Scientist: The target is nexilin, possibly a single domain of it: MKSLFMPILSPKTPTIPVSLKQSLDSIYSRSGAPWFKKSLKNTSVVDGEPVRFTVKITGEPKPQVTWWFEGEMLQDSEDYQYIERGETYCLYLPETFPEDEGEYMCKAVNNRGTSASTCILTIESKS

The starting minibinder is: GEPLEIEVELPDGRIKQIKGPADLENLSDFSDEDLQALADLLVDIANKYGYVYFDSPEEREKHKQSILEYLRSRQ

Predicted complex (target, then binder):
């Protein structure tokens, strides 16, 4: 009897309608649950070149953020730099190697919930 | 036309459109079952567009309950 649906302008469009995004922003901001205003994106870099992963995360209280590679939480290392400014969080690899190829995840946690964003880093061979 | 958001058919046959944040300020016409379905839909949309991702059904459920708690406050 009851029905809910979202009209689809294009079944394959990656772009969220502006008014729907505004509604989600309002709901999530008031719920306090963590969410990604800017998610990770798949990235490809040449072996030896740097890479920066950037996200924007909202949540109240401010979420705790961790970074993960291939299912393992990243720890302090000379190989990584963590940057935080306001709601923006970055994982920076000053120099990449073939073994850095794989799945990266940013996880955000507070007492209202947990959320994550993932991407694939591809390392291209030098010519 | 304006971007279409979400349409909910109420038990009495009326269609209520949720076009923006203002339409979420008063949900007194919604039953609790409607709010649960709306919460599920909102989480699914957020996941579809990459705003959230969950490693487990338990993480999704906790996230949904926070959304549902807010929606119930507008009922």

Where do they meet?

Colleague: The binder's helices lie against the target helix bearing Leu20, Leu24, Ile27 and Tyr28, and a binder loop pairs with the target's strands at Phe36 and Ala116. Every structure and binding outcome here is computed, and none is measured.

Scientist: What's the likely effect of mutating the binder to isoleucine in place of Tyr51 and alanine in place of Asp55?

Colleague: Likely a large loss in binding, with no reliable pose. Tyr51 nestles among target Ile16, Lys21, Leu24 and Trp35, and Asp55 forms a salt bridge with target Lys107. Losing either the ring or the charge could matter.

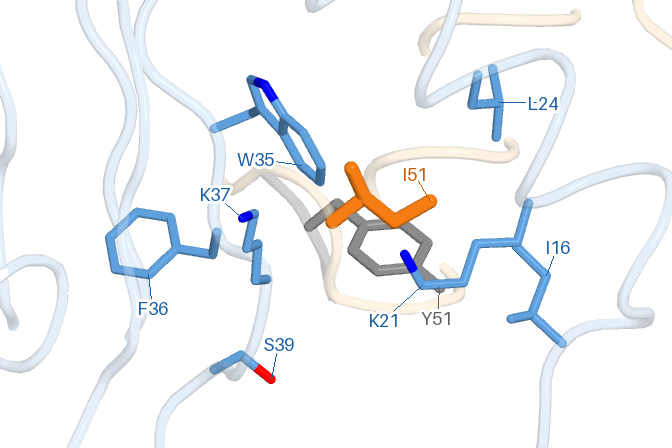
Isoleucine (new, orange) in place of binder Tyr51 (old, gray), with target residues in blue, including Ile16, Leu24 and Trp35. In every panel, a dashed line is a polar contact in that particular model; the text counts only contacts that most of the models share.

Scientist: Does valine in place of Ile45, with glutamate in place of Tyr49, improve binding, or is it a liability?

Colleague: It's a major predicted liability, again leaving the pose uncertain. Ile45 touches target Leu20, and Tyr49 covers target Pro14, Thr15 and Ile16. A charge may suit that largely nonpolar patch poorly.

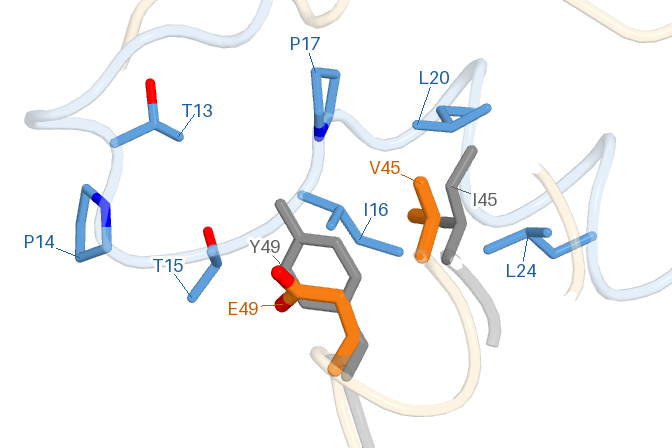
Valine and glutamate at binder positions 45 and 49, near target Pro14, Ile16 and Leu20.

Scientist: Were the binder to carry glycine in place of Ala46 and glutamine in place of Lys62, how would it fare?

Colleague: Likely far better, and it becomes the incumbent. Gly46 only grazes target Tyr28, where alanine rested, and the backbone of binder Leu42 gains a hydrogen bond to that tyrosine. Gln62 keeps lysine's contacts with target Arg112 and Gly113. Extra room for Tyr28 or less repulsion from Arg112 could explain it.

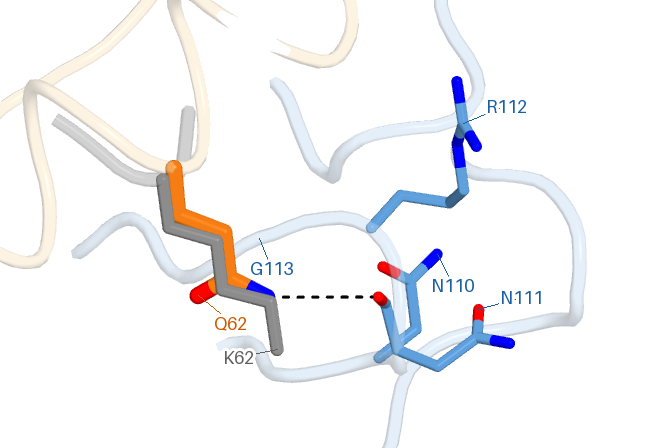
Glutamine in place of binder Lys62, beside target Arg112 and Gly113.

Scientist: What about lysine in place of Glu59 and phenylalanine in place of Leu71?

Colleague: Likely a large loss, with no dependable pose. Glu59 lies against target Thr114 near Lys107, which might repel a lysine. Leu71 only brushes target Ile27, and a ring may not fit there.

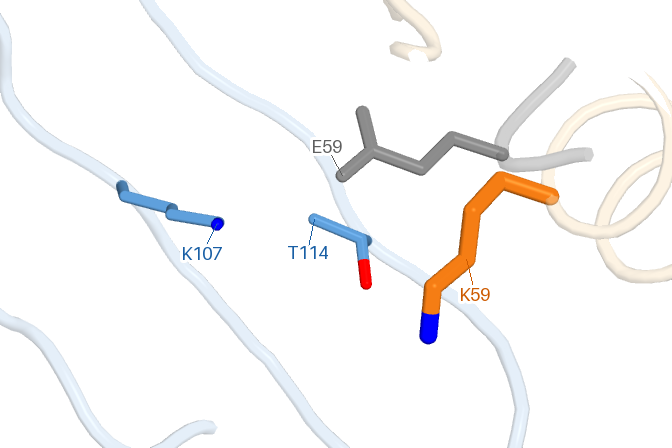
Lysine in place of binder Glu59, near target Lys107 and Thr114.

Scientist: Do alanine in place of Lys19 and serine in place of Ile45 help or hurt?

Colleague: Neither; they're predicted to be neutral, so the incumbent stays. Binder position 19 remains peripheral, while Ser45 keeps target Leu24 and loses Leu20. A bulky side chain seems dispensable there.

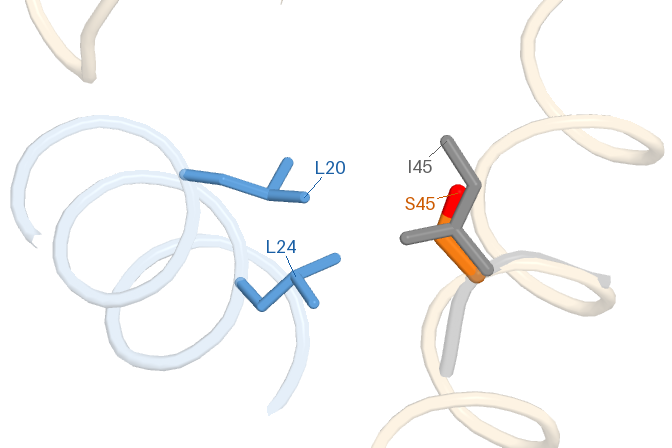
Serine in place of binder Ile45, by target Leu20 and Leu24.

Scientist: How would a variant with isoleucine in place of Tyr49 and asparagine in place of Asp55 fare?

Colleague: Likely better, and both mutations carry forward. Ile49 keeps target Pro14 and Ile16 but covers less, and Asn55 gives up the bridge to target Lys107. The pose shifts, bringing binder Leu4 onto target Ile16 and letting binder Tyr51 hydrogen-bond to target Lys21. That reseating may outweigh the losses.

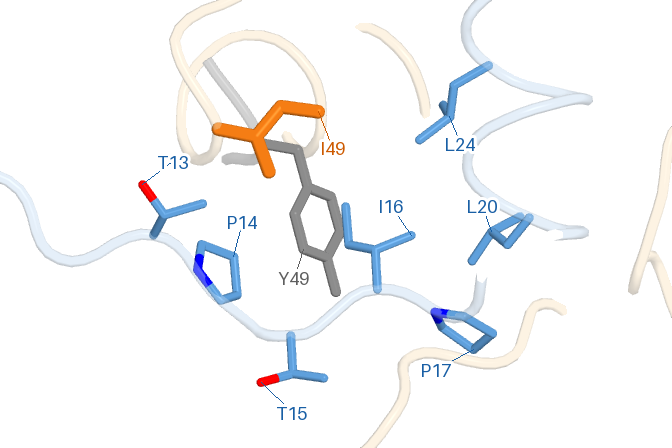
Isoleucine in place of binder Tyr49, near target Pro14 and Ile16.

Scientist: What's the likely effect of phenylalanine in place of Tyr53 and leucine in place of Ile67?

Colleague: Likely no real change. Phe53 loses target Thr118 but keeps its backbone bonds to Ser115 and Ala116, which need no tyrosine hydroxyl. Leu67 still covers target Ile27 and Tyr28, adding Ser31.

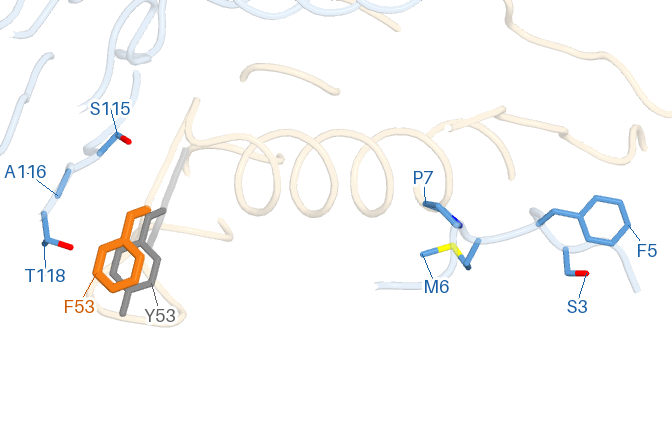
Phenylalanine in place of binder Tyr53, beside target Ser115, Ala116 and Thr118.

Scientist: Is isoleucine in place of Gly20, with phenylalanine in place of Tyr51, an improvement or a liability?

Colleague: A predicted liability. Phe51 retains ring contacts but, lacking a hydroxyl, loses the hydrogen bonds to target Lys21 and Asp25. Ile20 loses glycine's backbone bond to target Ser23, and as the pose shifts, binder Lys19 loses its backbone bonds too.

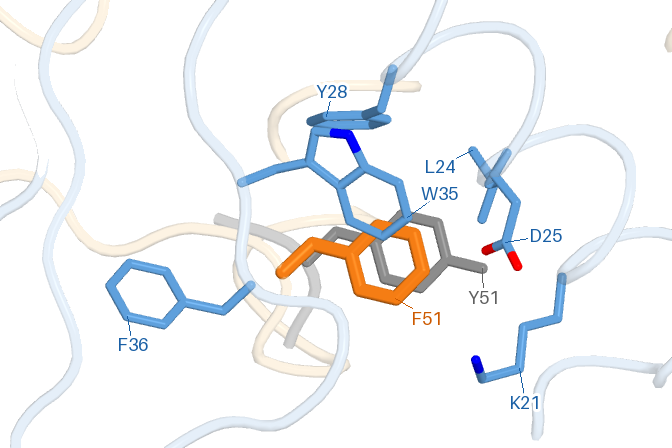
Phenylalanine in place of binder Tyr51, among target Lys21, Asp25 and Trp35.

Scientist: Suppose the binder carries glutamine in place of Glu2 and leucine in place of Gln62?

Colleague: Likely on par with the incumbent. Position 2 trades a faint touch on target Thr15 for one on Leu9. Leu62 meets target Arg112 and Gly113 as glutamine does, suggesting polarity is optional there.

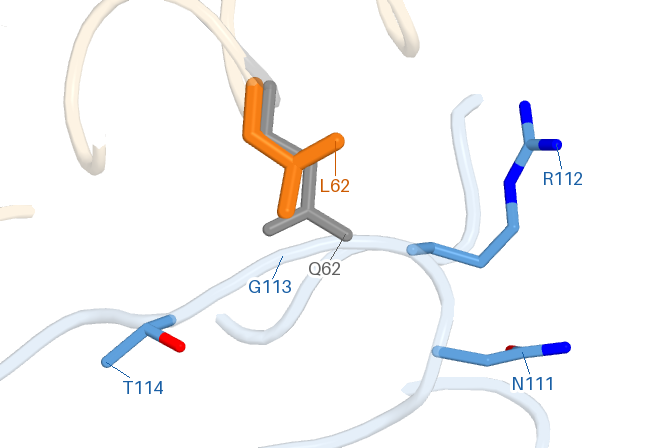
Leucine in place of binder Gln62, against target Arg112 and Gly113.

Scientist: What follows from tyrosine in place of Glu2 and phenylalanine in place of Leu42?

Colleague: Likely a gain in binding, making this the incumbent. Tyr2 settles against target Pro7 and pairs its backbone with Thr15, which glutamate only skimmed. Phe42 keeps leucine's contacts with target Ile27 and Tyr28 and adds Leu24. Either ring may help by burying nonpolar surface.

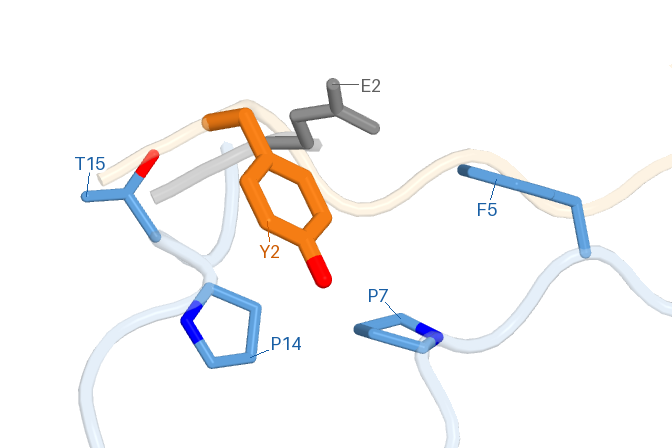
Tyrosine in place of binder Glu2, near target Pro7 and Thr15.

Scientist: Do phenylalanine in place of Pro3 and glutamate in place of Leu38 help or hurt?

Colleague: They're predicted to hurt. Both positions lose their already faint target contacts. The pose moves, and binder Tyr2 and Leu4 lose their backbone pairing with target Thr15, which proline's rigidity may have supported.

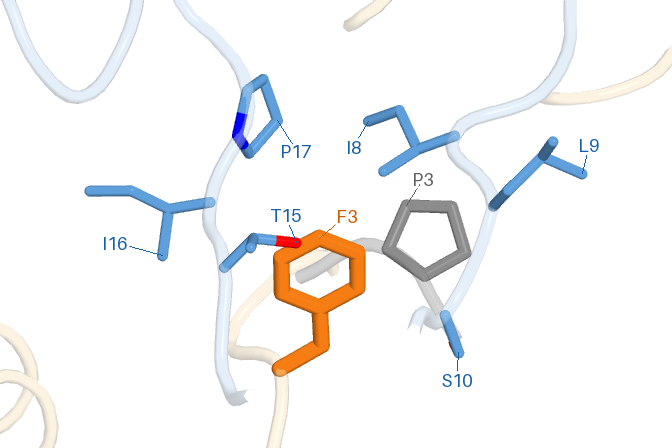
Phenylalanine in place of binder Pro3, near target Thr15 and Pro17, with the old binder laid onto the new pose.

Scientist: How would leucine in place of Val8 and tryptophan in place of Tyr51 compare?

Colleague: Likely worse than the incumbent. Position 8 moves from target Met1 to Lys2. Trp51 adds contact with target Leu24 but loses tyrosine's hydrogen bonds to Lys21 and Asp25, and the pairing with target Thr15 goes. A bigger ring may not make up for the hydroxyl.

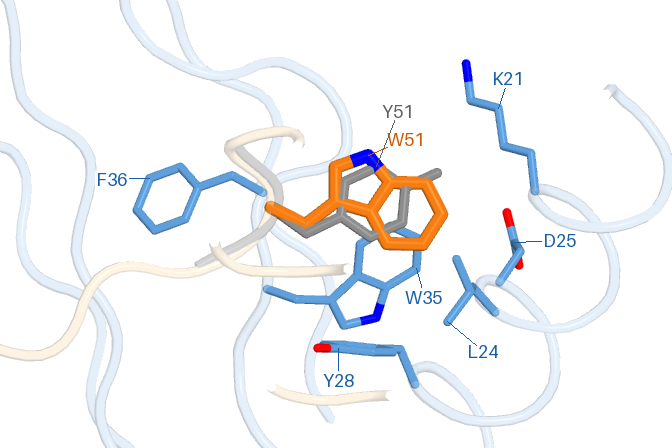
Tryptophan in place of binder Tyr51, among target Lys21, Leu24, Asp25 and Trp35.

Scientist: What's the likely effect of alanine in place of Gly46 and arginine in place of Ser66?

Colleague: Likely a large loss, with no trustworthy pose. Ser66 touches target Ser31 and hydrogen-bonds to the backbone of Arg112, so arginine could bring crowding and repulsion. Alanine, though present in the starting binder, also takes back room beside target Tyr28.

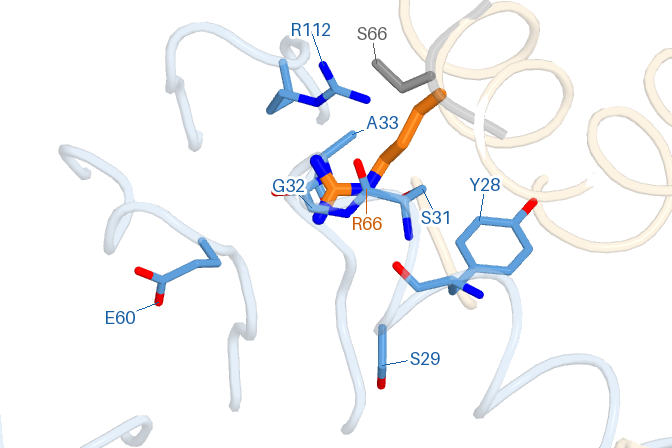
Arginine in place of binder Ser66, near target Ser31 and Arg112, with the variant laid onto the earlier design's pose.

Scientist: Does tyrosine in place of Asp34, with aspartate in place of Tyr70, improve binding?

Colleague: It's a predicted liability. Tyr34 makes new contacts with target Lys2 and Ser3. Asp70 gains a salt bridge with target Arg30 but gives up the ring's contact with Ile27, and binder Arg74 ends up near Arg30, a like charge.

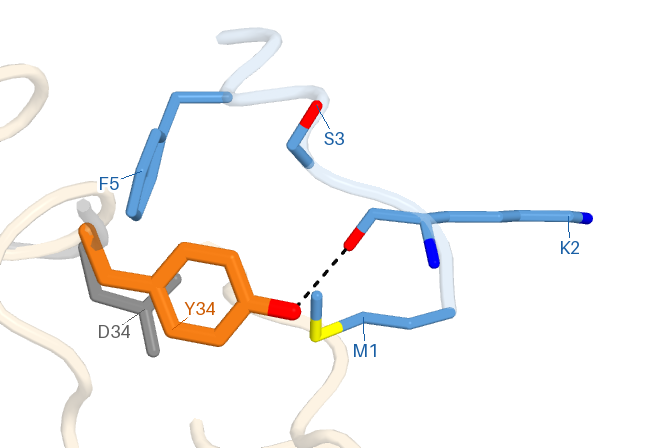
Tyrosine in place of binder Asp34, beside target Lys2 and Ser3.

Scientist: And were aspartate in place of Tyr70 paired with histidine in place of Pro21?

Colleague: Likely worse than the incumbent. Asp70 makes the same trade, while His21 loses proline's contact with target Gln22 and merely grazes Ser23. The pose shifts, and the pairing with target Thr15 is lost.

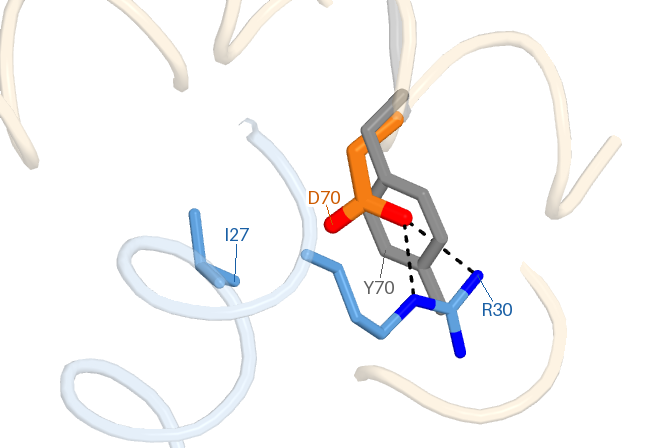
Aspartate in place of binder Tyr70, by target Ile27 and Arg30.

Scientist: What should we expect from leucine in place of Phe42 and serine in place of Ile67?

Colleague: Likely a large loss. Leu42 keeps phenylalanine's partners, but Ser67 largely withdraws from target Ile27 and Tyr28. Since leucine serves at 42 in earlier incumbents, the small, polar serine is the stronger suspect.

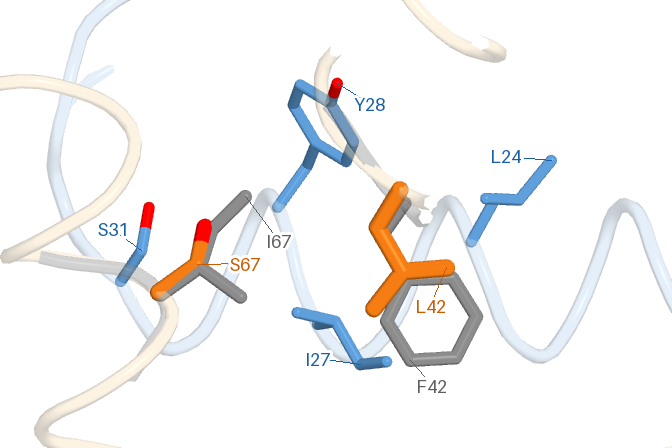
Leucine and serine at binder positions 42 and 67, near target Leu24, Ile27 and Tyr28.

Scientist: Do proline in place of Glu69 and phenylalanine in place of Tyr70 help or hurt?

Colleague: They're a major predicted liability. Phe70 keeps target Ile27 and Arg30, whereas Pro69 loses the salt bridge to target Arg112. Proline lacks a backbone amide hydrogen, so it may also disrupt the binder's helix.

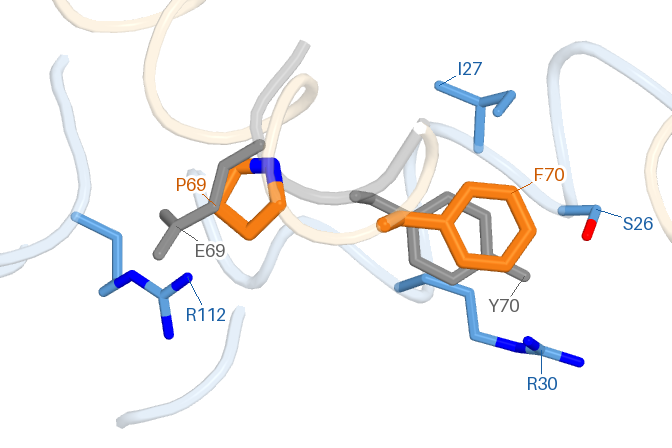
Proline and phenylalanine at binder positions 69 and 70, near target Ile27, Arg30 and Arg112.

Scientist: How would the binder fare with lysine in place of Tyr2 and aspartate in place of Tyr70?

Colleague: Likely on par with the incumbent. Lys2 loses target Pro7 and the backbone bond to Thr15, and Asp70 again trades Ile27 for a bridge to Arg30. Binder Glu59 regains a bridge to target Lys107, but the contacts don't clearly explain why this variant holds level.

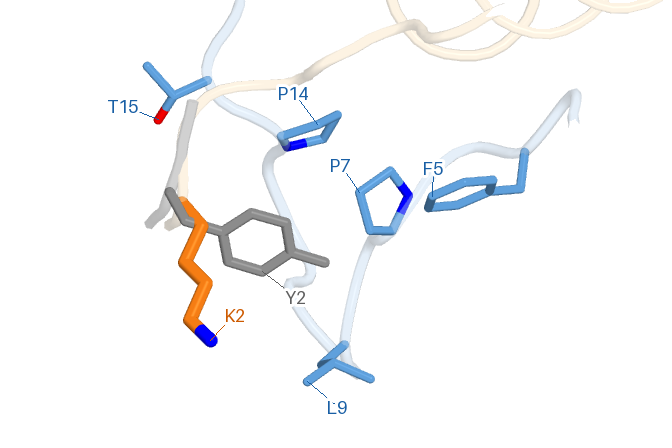
Lysine in place of binder Tyr2, near target Pro7, Leu9 and Thr15.

Scientist: What's the likely effect of serine in place of Lys19 and proline in place of Glu69?

Colleague: Likely a large loss. Binder Ser19 keeps the backbone bonds to target Ser19 and Leu20. Pro69 again forfeits target Arg112, and the pairing with target Thr15 goes. Proline is the probable cause, as both variants carrying it fall sharply.

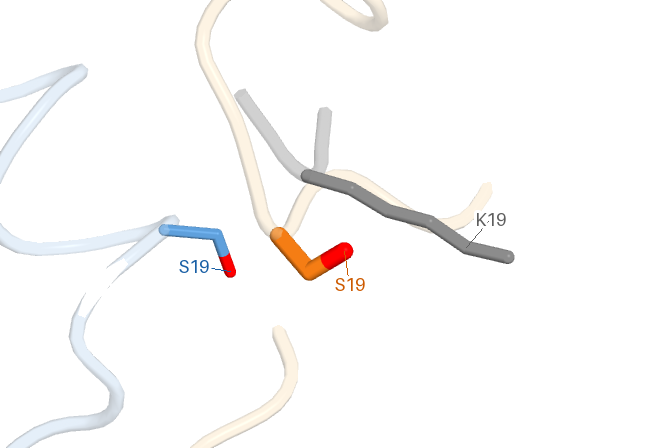
Serine in place of binder Lys19, beside target Ser19.

Scientist: Which design comes out best?

Colleague: The one carrying Tyr2, Phe42, Gly46, Ile49, Asn55 and Gln62, predicted to bind far better than the start, with a confidently modelled interface: GYPLEIEVELPDGRIKQIKGPADLENLSDFSDEDLQALADLFVDIGNKIGYVYFNSPEEREQHKQSILEYLRSRQ

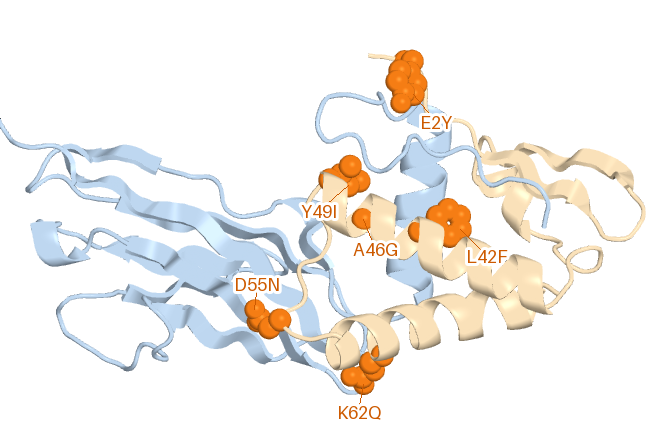
The final complex, with the target pale blue, the binder pale orange and the changed side chains as orange spheres.

Scientist: So what does this target want from a binder?

Colleague: The predictions favor nonpolar side chains at binder positions 42 and 67, covering target Leu24, Ile27 and Tyr28. They favor binder Tyr51, its ring against target Trp35 and its hydroxyl reaching Lys21 and Asp25. Near target Arg112, they favor Glu69, a small Ser66 and an uncharged residue at 62. Glycine at 46 and isoleucine at 49 accompany gains, though mutations come in pairs, so individual credit is uncertain.

Backbone bonds also carry the modelled interface: binder positions 2 and 4 to target Thr15, 19 and 20 to the target helix, and 51 and 53 to its strands. The predictions argue against replacing Tyr51, and against glutamate at 49, positive charge at 59 or 66, serine at 67 and proline at 69.